The target is a bacterial BrnT family toxin.

Target sequence: MVKFKTYEWDSENTSHILRHEVIPNEVEEACYNNPVLLKTREGRYLALGRSDAGRYLSVVLIPKGKGAVRVITARDMDYKERNLFERKKK

Starting nanobody, numbered sequentially along the chain: QVQLQESGGGLVQAGGSLRLSCAVSGIIFSILIMYWYRQAPGKQRELVAIIDTSGNAYYADSAKGRFTISRDNTKNTVYLQMDNLKPEDTAVYYCNAFRDNVRYWGQGTQVTVSS

The two are predicted to dock like this:
Amino acid sequence: MVKFKTYEWDSENTSHILRHEVIPNEVEEACYNNPVLLKTREGRYLALGRSDAGRYLSVVLIPKGKGAVRVITARDMDYKERNLFERKKK
Amino acid sequence: QVQLQESGGGLVQAGGSLRLSCAVSGIIFSILIMYWYRQAPGKQRELVAIIDTSGNAYYADSAKGRFTISRDNTKNTVYLQMDNLKPEDTAVYYCNAFRDNVRYWGQGTQVTVSS
């Protein structure tokens, strides 16, 4: 299981996810709580995970090296993502 | 080593005001996103307010218009100004930071609002 060490937060990416009503704590929780992690074509990762409160989150992030990541966007999972998450957690 | 210490709670009449403080030590404060949460008896802990590293504030619906979060990076302290308090604001208030997979919580400060 990949564990990210550091998260790059600035006002741009923080304000972006807040427009989706997602807070940075929830993103880090979802990425820590045994996410389903998928590599995308552009070198990004899609992390499907749950916050501590149980919210289903879809997080796009890009590796920055040395265990660091930058969060690109985060939102609630859609139906297809939730089904994938539940299938992979078996 | 890392410590978050809340203060400023107490008993106040409905309609009154309180200012909570949270002093942070053992970690670089200026890079932290800081949170206030509260937990009333028999309820789950809930978000109250967030202040980001640039000083931008975000509020839960229950706090909007009555509470103000602020920070002073020279004192490593985050504040919650609570005005027009109501009995339903009665709770233990916690400051929180989450940095690099580590959660930091204060011990909490009790706020009790009497009618």

All structures and binding effects described here are computed, not measured.

## Mutant 1: position 52

Changing the binder's Asp52 to Lys in CDR2 is predicted to be harmful. The aspartate only grazes the target's Ser11, and with lysine the complex cannot be modelled reliably. So faint a contact does not explain the loss.

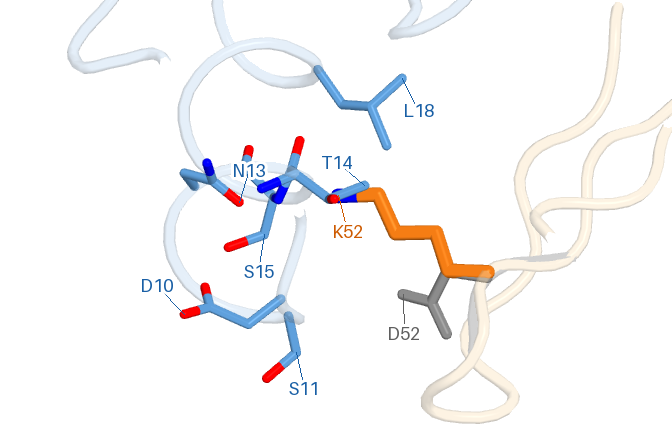
Asp52 to Lys, overlaid on the earlier pose near target Asp10 and Ser11, with the old side chain gray, the new one orange and target residues blue. Dashes in these pictures mark polar contacts in a single prediction; only those that persist from model to model count as bonds in the text.

## Mutant 2: positions 56 and 100

Asn56 to Val with Asp100 to Pro leaves the score about level. In the starting binder, Asn56 brushes the target's Ser11 and Asp100 rests against its Lys5 and Thr6. The mutant's pose is uncertain, and the pair is not kept.

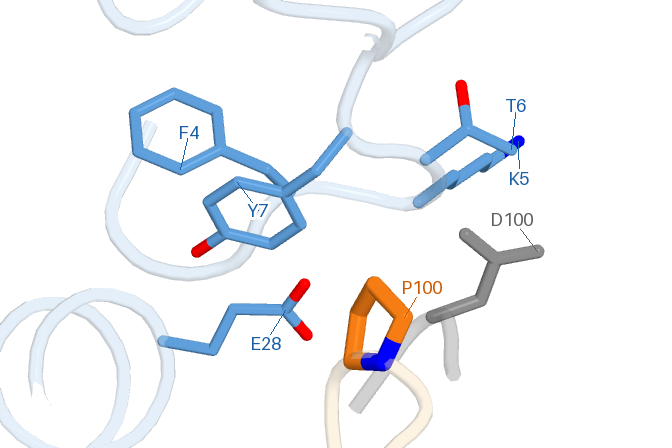
Asp100 to Pro, near target Lys5 and Thr6.

## Mutant 3: position 35

Tyr35 to Leu, in CDR1, is predicted to be harmless but brings no gain. Tyrosine packs against the target's Asn25 and hydrogen-bonds to its backbone, whereas leucine holds no lasting contact. The binder also docks differently, so this says little about the original pose. Tyrosine stays.

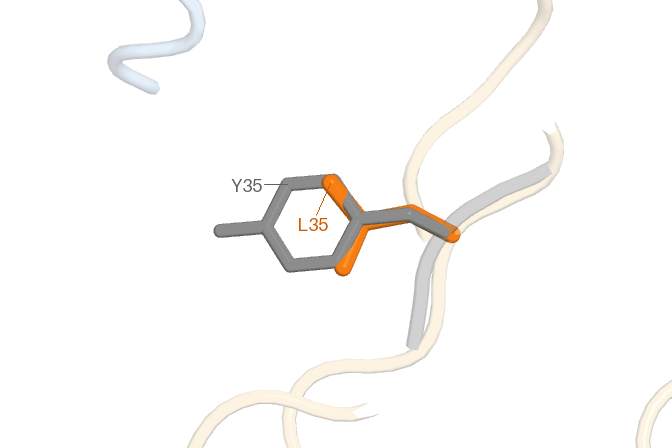
Tyr35 to Leu, with the old binder overlaid on the new pose and no target residue close enough to draw.

## Mutant 4: position 103

With Arg103 to His in CDR3, the mutant is superior by the score. Arginine forms a salt bridge with the target's Asp52; histidine instead packs on Asn25 and hydrogen-bonds to Glu29, while the binder's Phe98 leaves Glu29. A compact polar ring may fit here better than a long charged chain. This becomes the best design so far.

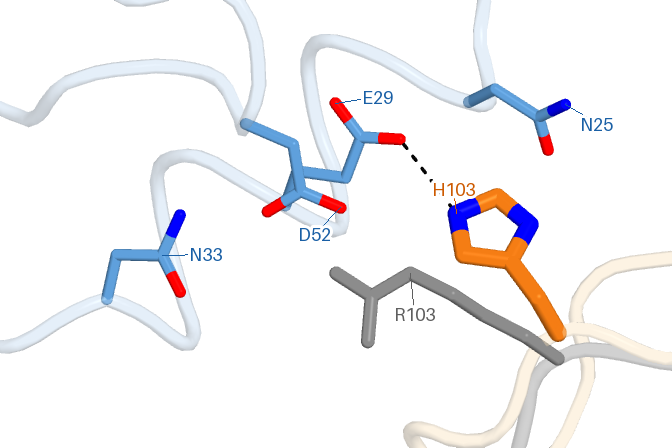
Arg103 to His, with target Asn25, Glu29 and Asp52.

## Mutant 5: position 100

Asp100 to Arg proves inferior by the score and is dropped. Aspartate skims the target's Lys5 and Thr6, arginine only Lys5. The binder's Phe98 gains packing on Asn25 and Glu29, but its framework Tyr37 loses a hydrogen bond to Asn25, which may be the greater cost.

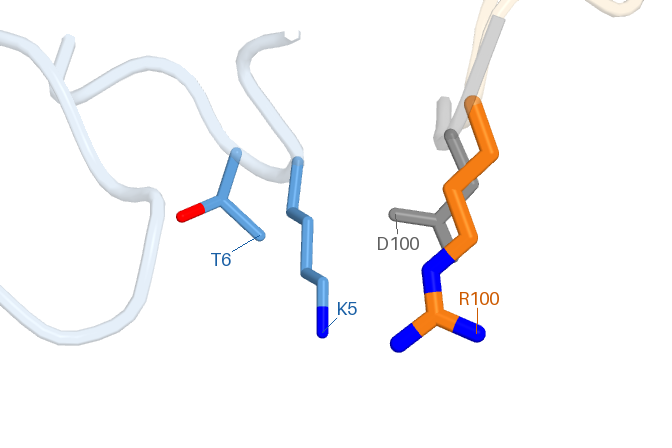
Asp100 to Arg, beside target Lys5 and Thr6.

## Mutant 6: positions 98 and 100

Combining Phe98 to Leu with Asp100 to Arg is predicted to be very harmful. In the best design so far, Phe98 lies against the target's Glu28 and Asp100 hardly reaches Lys5 and Thr6. No dependable pose remains, so losing the ring is only a possible cause of the further decline.

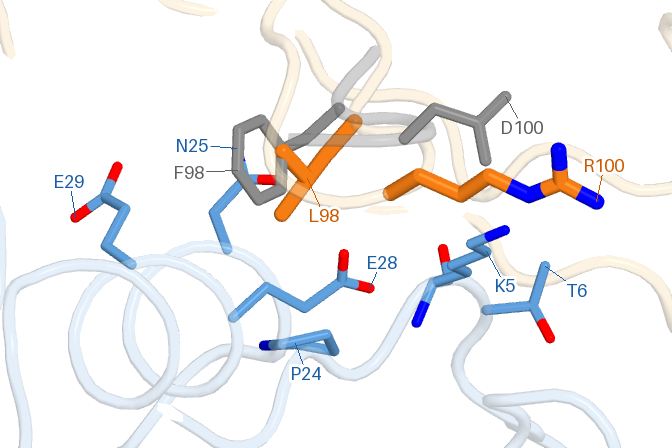
Phe98 to Leu and Asp100 to Arg, overlaid on the earlier pose near target Lys5, Thr6 and Glu28.

## Mutant 7: positions 32 and 58

Leu32 to Pro plus Tyr58 to His gives an inferior score. Leu32 has no persistent contact, while Tyr58 covers the target's helical Thr14, Ser15 and Leu18. The smaller, more polar histidine might cover them less well, but the pose is uncertain and the edits are not separated.

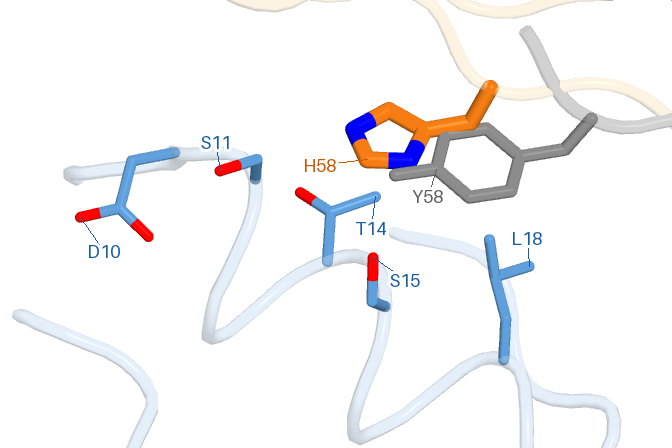
Tyr58 to His, with target Thr14, Ser15 and Leu18.

## Mutant 8: positions 52 and 100

Asp52 to Asn together with Asp100 to Ser is far inferior by the score, with no trustworthy pose. Both binder aspartates are peripheral, Asp52 near the target's Asp10 and Ser11, and Asp100 near Lys5 and Thr6. These slight contacts leave the drop unexplained.

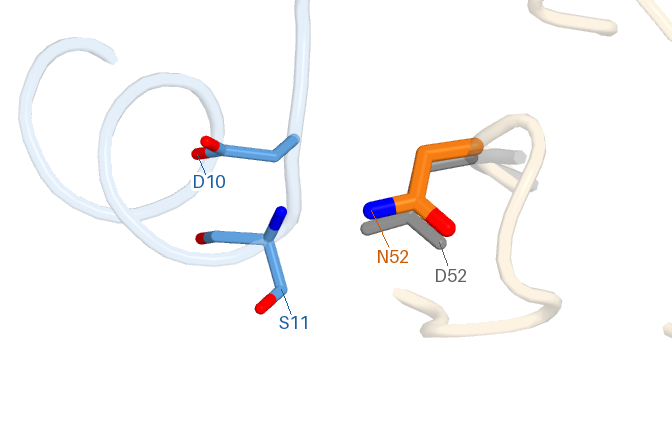
Asp52 to Asn, near target Asp10 and Ser11.

## Mutant 9: positions 32 and 33

In CDR1, Leu32 to Pro with Ile33 to Phe is predicted to be helpful. Like leucine, the proline makes no steady contact. Phenylalanine keeps isoleucine's packing on the target's Trp9 and Pro24 and adds Thr14, suggesting that a broad ring fills this largely nonpolar patch better.

Elsewhere, the binder's Phe98 gains Asn25 and Glu29, Tyr35 and Tyr37 lose hydrogen bonds to Asn25, and Leu47 leaves Ile23. Both edits are carried forward.

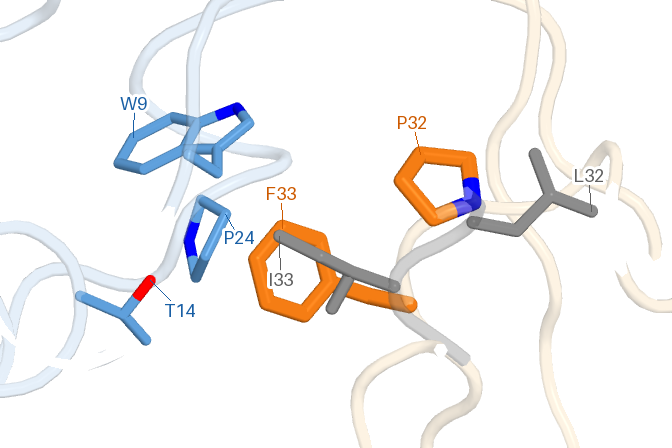
Ile33 to Phe and Leu32 to Pro, with target Trp9, Thr14 and Pro24.

## Mutant 10: positions 50 and 101

The score is far inferior for Ile50 to Thr with Asn101 to Ala. Ile50 makes hydrophobic contact with the target's Leu18 and Ile23, and Asn101 packs on its Tyr32. Both replacements are smaller and could leave gaps, though there is no reliable pose to confirm it.

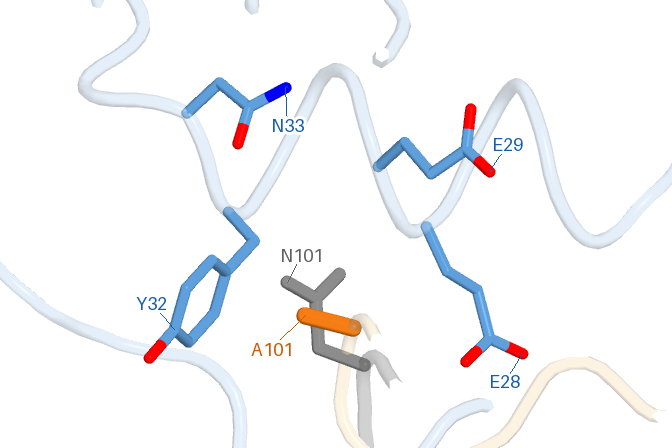
Asn101 to Ala, overlaid on the earlier pose near target Tyr32.

## Mutant 11: positions 96 and 98

Asn96 to Trp and Phe98 to Leu are together predicted to be very harmful. Asn96 just reaches the target's Asn25, while Phe98 spans Asn25, Glu28 and Glu29. A bulky indole may crowd this spot, but the mutant cannot be placed with confidence and neither edit is isolated.

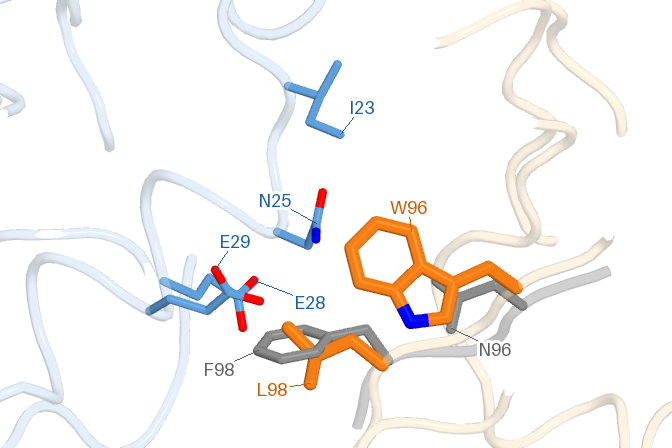
Phe98 to Leu and Asn96 to Trp, with target Asn25, Glu28 and Glu29.

## Mutant 12: position 103

Reverting His103 to Arg makes the design far inferior by the score. Arginine forms salt bridges with the target's Glu29 and Asp52, but gives up histidine's packing on Asn25 and its hydrogen bond to Glu29.

The binder's Phe98 also leaves Asn25, although Pro32, Tyr37 and Leu47 gain contacts. Histidine has now won in both directions, so fit seems to matter more here than charge pairing.

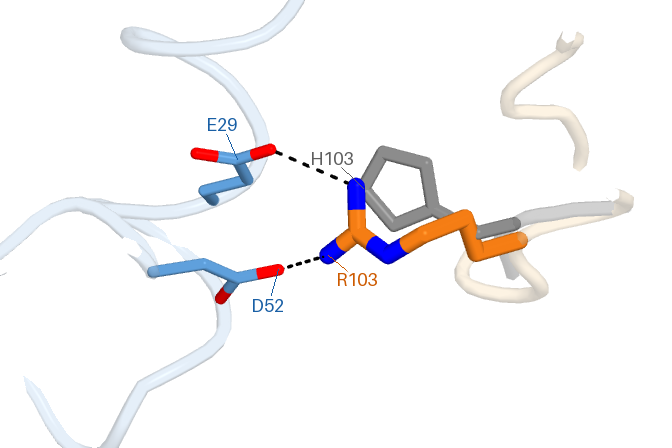
His103 to Arg, with the old binder overlaid on the new pose beside target Glu29 and Asp52.

## Mutant 13: positions 33 and 55

For Phe33 to Ile with Gly55 to Ser, the prediction is very harmful. Isoleucine holds the target's Trp9 and Pro24 but loses Thr14, and neither residue at binder position 55 makes steady contact.

The binder's Tyr35, Tyr37 and Asn96 gain hydrogen bonds to Asn25, while Phe98 loses Asn25 and Glu29. Reduced packing is a plausible cause, though replacing glycine could also strain CDR2.

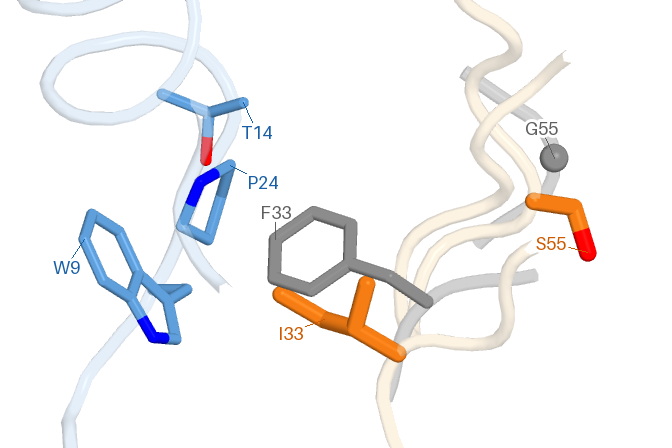
Phe33 to Ile and Gly55 to Ser, with target Trp9, Thr14 and Pro24.

## Mutant 14: positions 98 and 100

Phe98 to Leu with Asp100 to Arg, now on a binder carrying Pro32 and Phe33, is superior by the score. Leucine retains the target's Asn25 and Glu28 but not Glu29, and arginine grazes Lys5 where aspartate had no steady contact.

The binder's Tyr35, Tyr37 and Asn96 gain hydrogen bonds to Asn25, while Tyr58 leaves Thr14 and His103 leaves Asn25. This same pair did badly in mutant 6, so its predicted value depends on the CDR1 edits. It joins the best design so far.

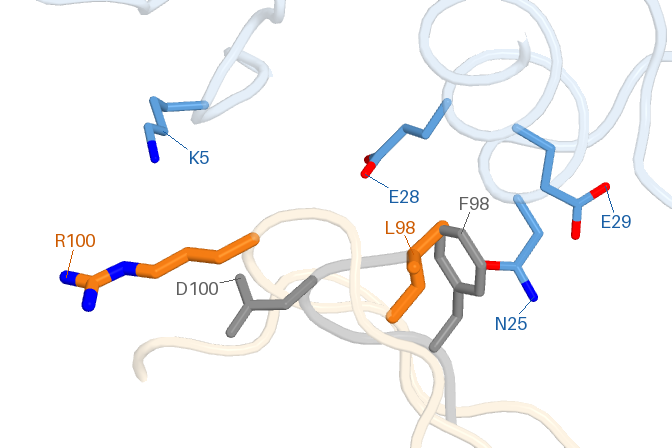
Phe98 to Leu and Asp100 to Arg, with target Lys5, Asn25, Glu28 and Glu29.

## Mutant 15: positions 99 and 102

Arg99 to Trp with Val102 to Asn is predicted to be helpful. Neither old side chain has a lasting contact, and of the new ones only tryptophan brushes the target, at Thr6.

Their neighbours gain more: Leu98 packs on the target's Tyr32, and His103 adds hydrogen bonds to Tyr32 and Asp52. The pair may act by settling CDR3, and both edits are kept.

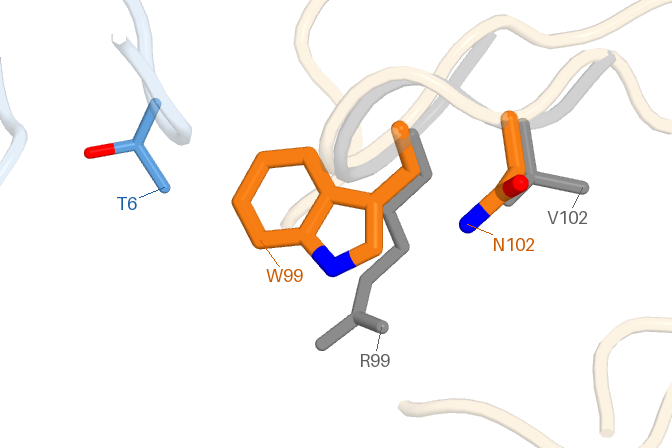
Arg99 to Trp and Val102 to Asn, near target Thr6.

## Mutant 16: positions 33 and 35

Phe33 to Leu plus Tyr35 to Asp is far inferior by the score, and the pose becomes uncertain. Phe33 covers the target's Trp9, Thr14 and Pro24, while Tyr35 packs on Asn25 and hydrogen-bonds to it, backbone included. Removing both rings probably sacrifices packing, and aspartate may bury a charge.

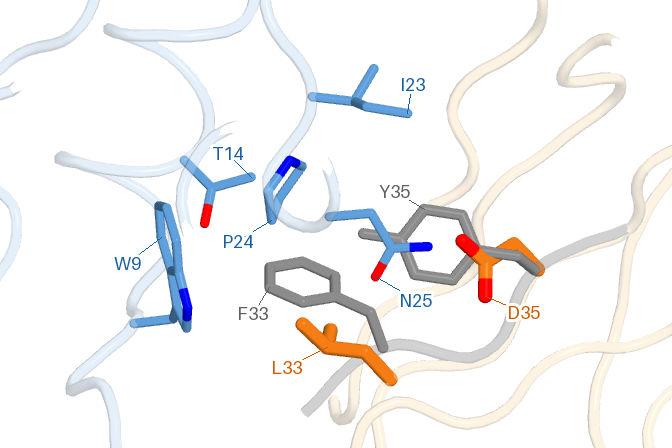
Phe33 to Leu and Tyr35 to Asp, overlaid on the earlier pose near target Trp9, Thr14, Pro24 and Asn25.

## Mutant 17: positions 33 and 98

Pairing Phe33 to Gly with Leu98 to Phe is predicted to be very harmful. Glycine has no side chain to offer the target's Trp9 patch, and Leu98 had packed on Asn25, Glu28 and Tyr32. Earlier designs accommodate Phe98, so glycine is the likelier cause, although no dependable pose emerges.

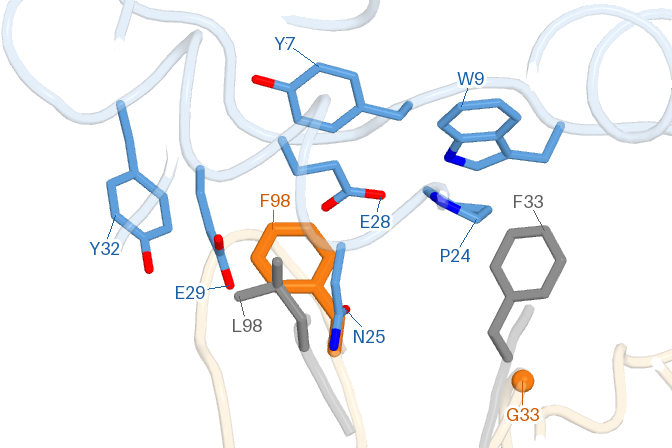
Leu98 to Phe and Phe33 to Gly, overlaid on the earlier pose near target Trp9, Pro24, Glu28 and Tyr32.

## Mutant 18: positions 33 and 103

With Phe33 to Ile and His103 to Arg, the score is far inferior. The pose shifts, and binder residue 33 trades the target's Trp9, Thr14 and Pro24 for Glu26. Arginine loses histidine's hydrogen bonds to Glu29, Tyr32 and Asp52 and sits near the target's Arg55, a likely repulsion. The binder's Ile50 gains Leu18, but Pro32, Tyr37 and Leu47 lose contacts.

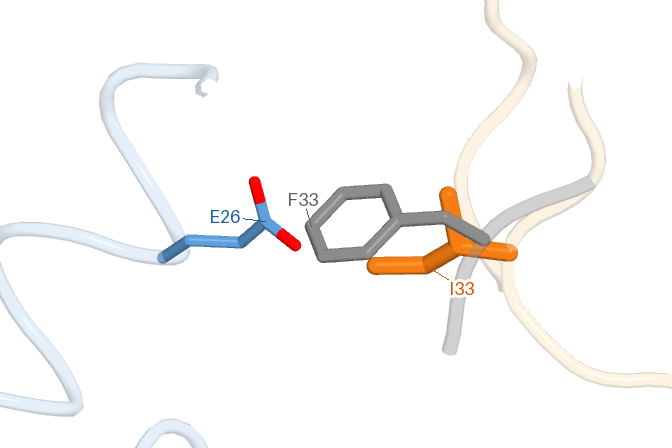
Phe33 to Ile, with the old binder overlaid on the new pose near target Glu26.

## What the target wants

The best design overall is mutant 15, far superior to the start by the score and with a confidently predicted interface. It carries Pro32, Phe33, Leu98, Trp99, Arg100, Asn102 and His103.

Final sequence: QVQLQESGGGLVQAGGSLRLSCAVSGIIFSIPFMYWYRQAPGKQRELVAIIDTSGNAYYADSAKGRFTISRDNTKNTVYLQMDNLKPEDTAVYYCNALWRNNHYWGQGTQVTVSS

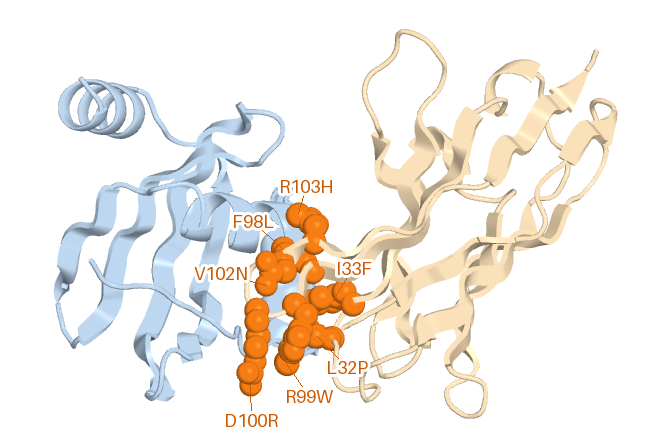
The final complex, with the target pale blue, the binder pale orange and the changed side chains as orange spheres.

The predictions favor nonpolar cover on one part of the site. An aromatic ring at binder position 33 spans the target's Trp9, Thr14 and Pro24, with Pro32 also on Trp9. The binder's Leu47 and Ile50 meet Ile23, and its Tyr58 covers Thr14 and Leu18.

Around the target's Asn25, they favor neutral hydrogen-bonding partners: the binder's Tyr35, Tyr37 and Asn96. In CDR3, Leu98 packs on the target's Asn25, Glu28 and Tyr32, and Asn101 rests on Tyr32 while bonding to the Phe4 backbone. The best-isolated preference is histidine at binder position 103, hydrogen-bonded to Glu29, Tyr32 and Asp52.

The predictions argue against arginine at 103, despite its salt bridges. On the weaker evidence of paired edits, they also disfavor smaller side chains at 33, 50, 58 and 101, charge at 35 and bulk at 96. Both replacements of the binder's Asp52 appear in inferior mutants, and Leu98 with Arg100 is favored only alongside Pro32 and Phe33.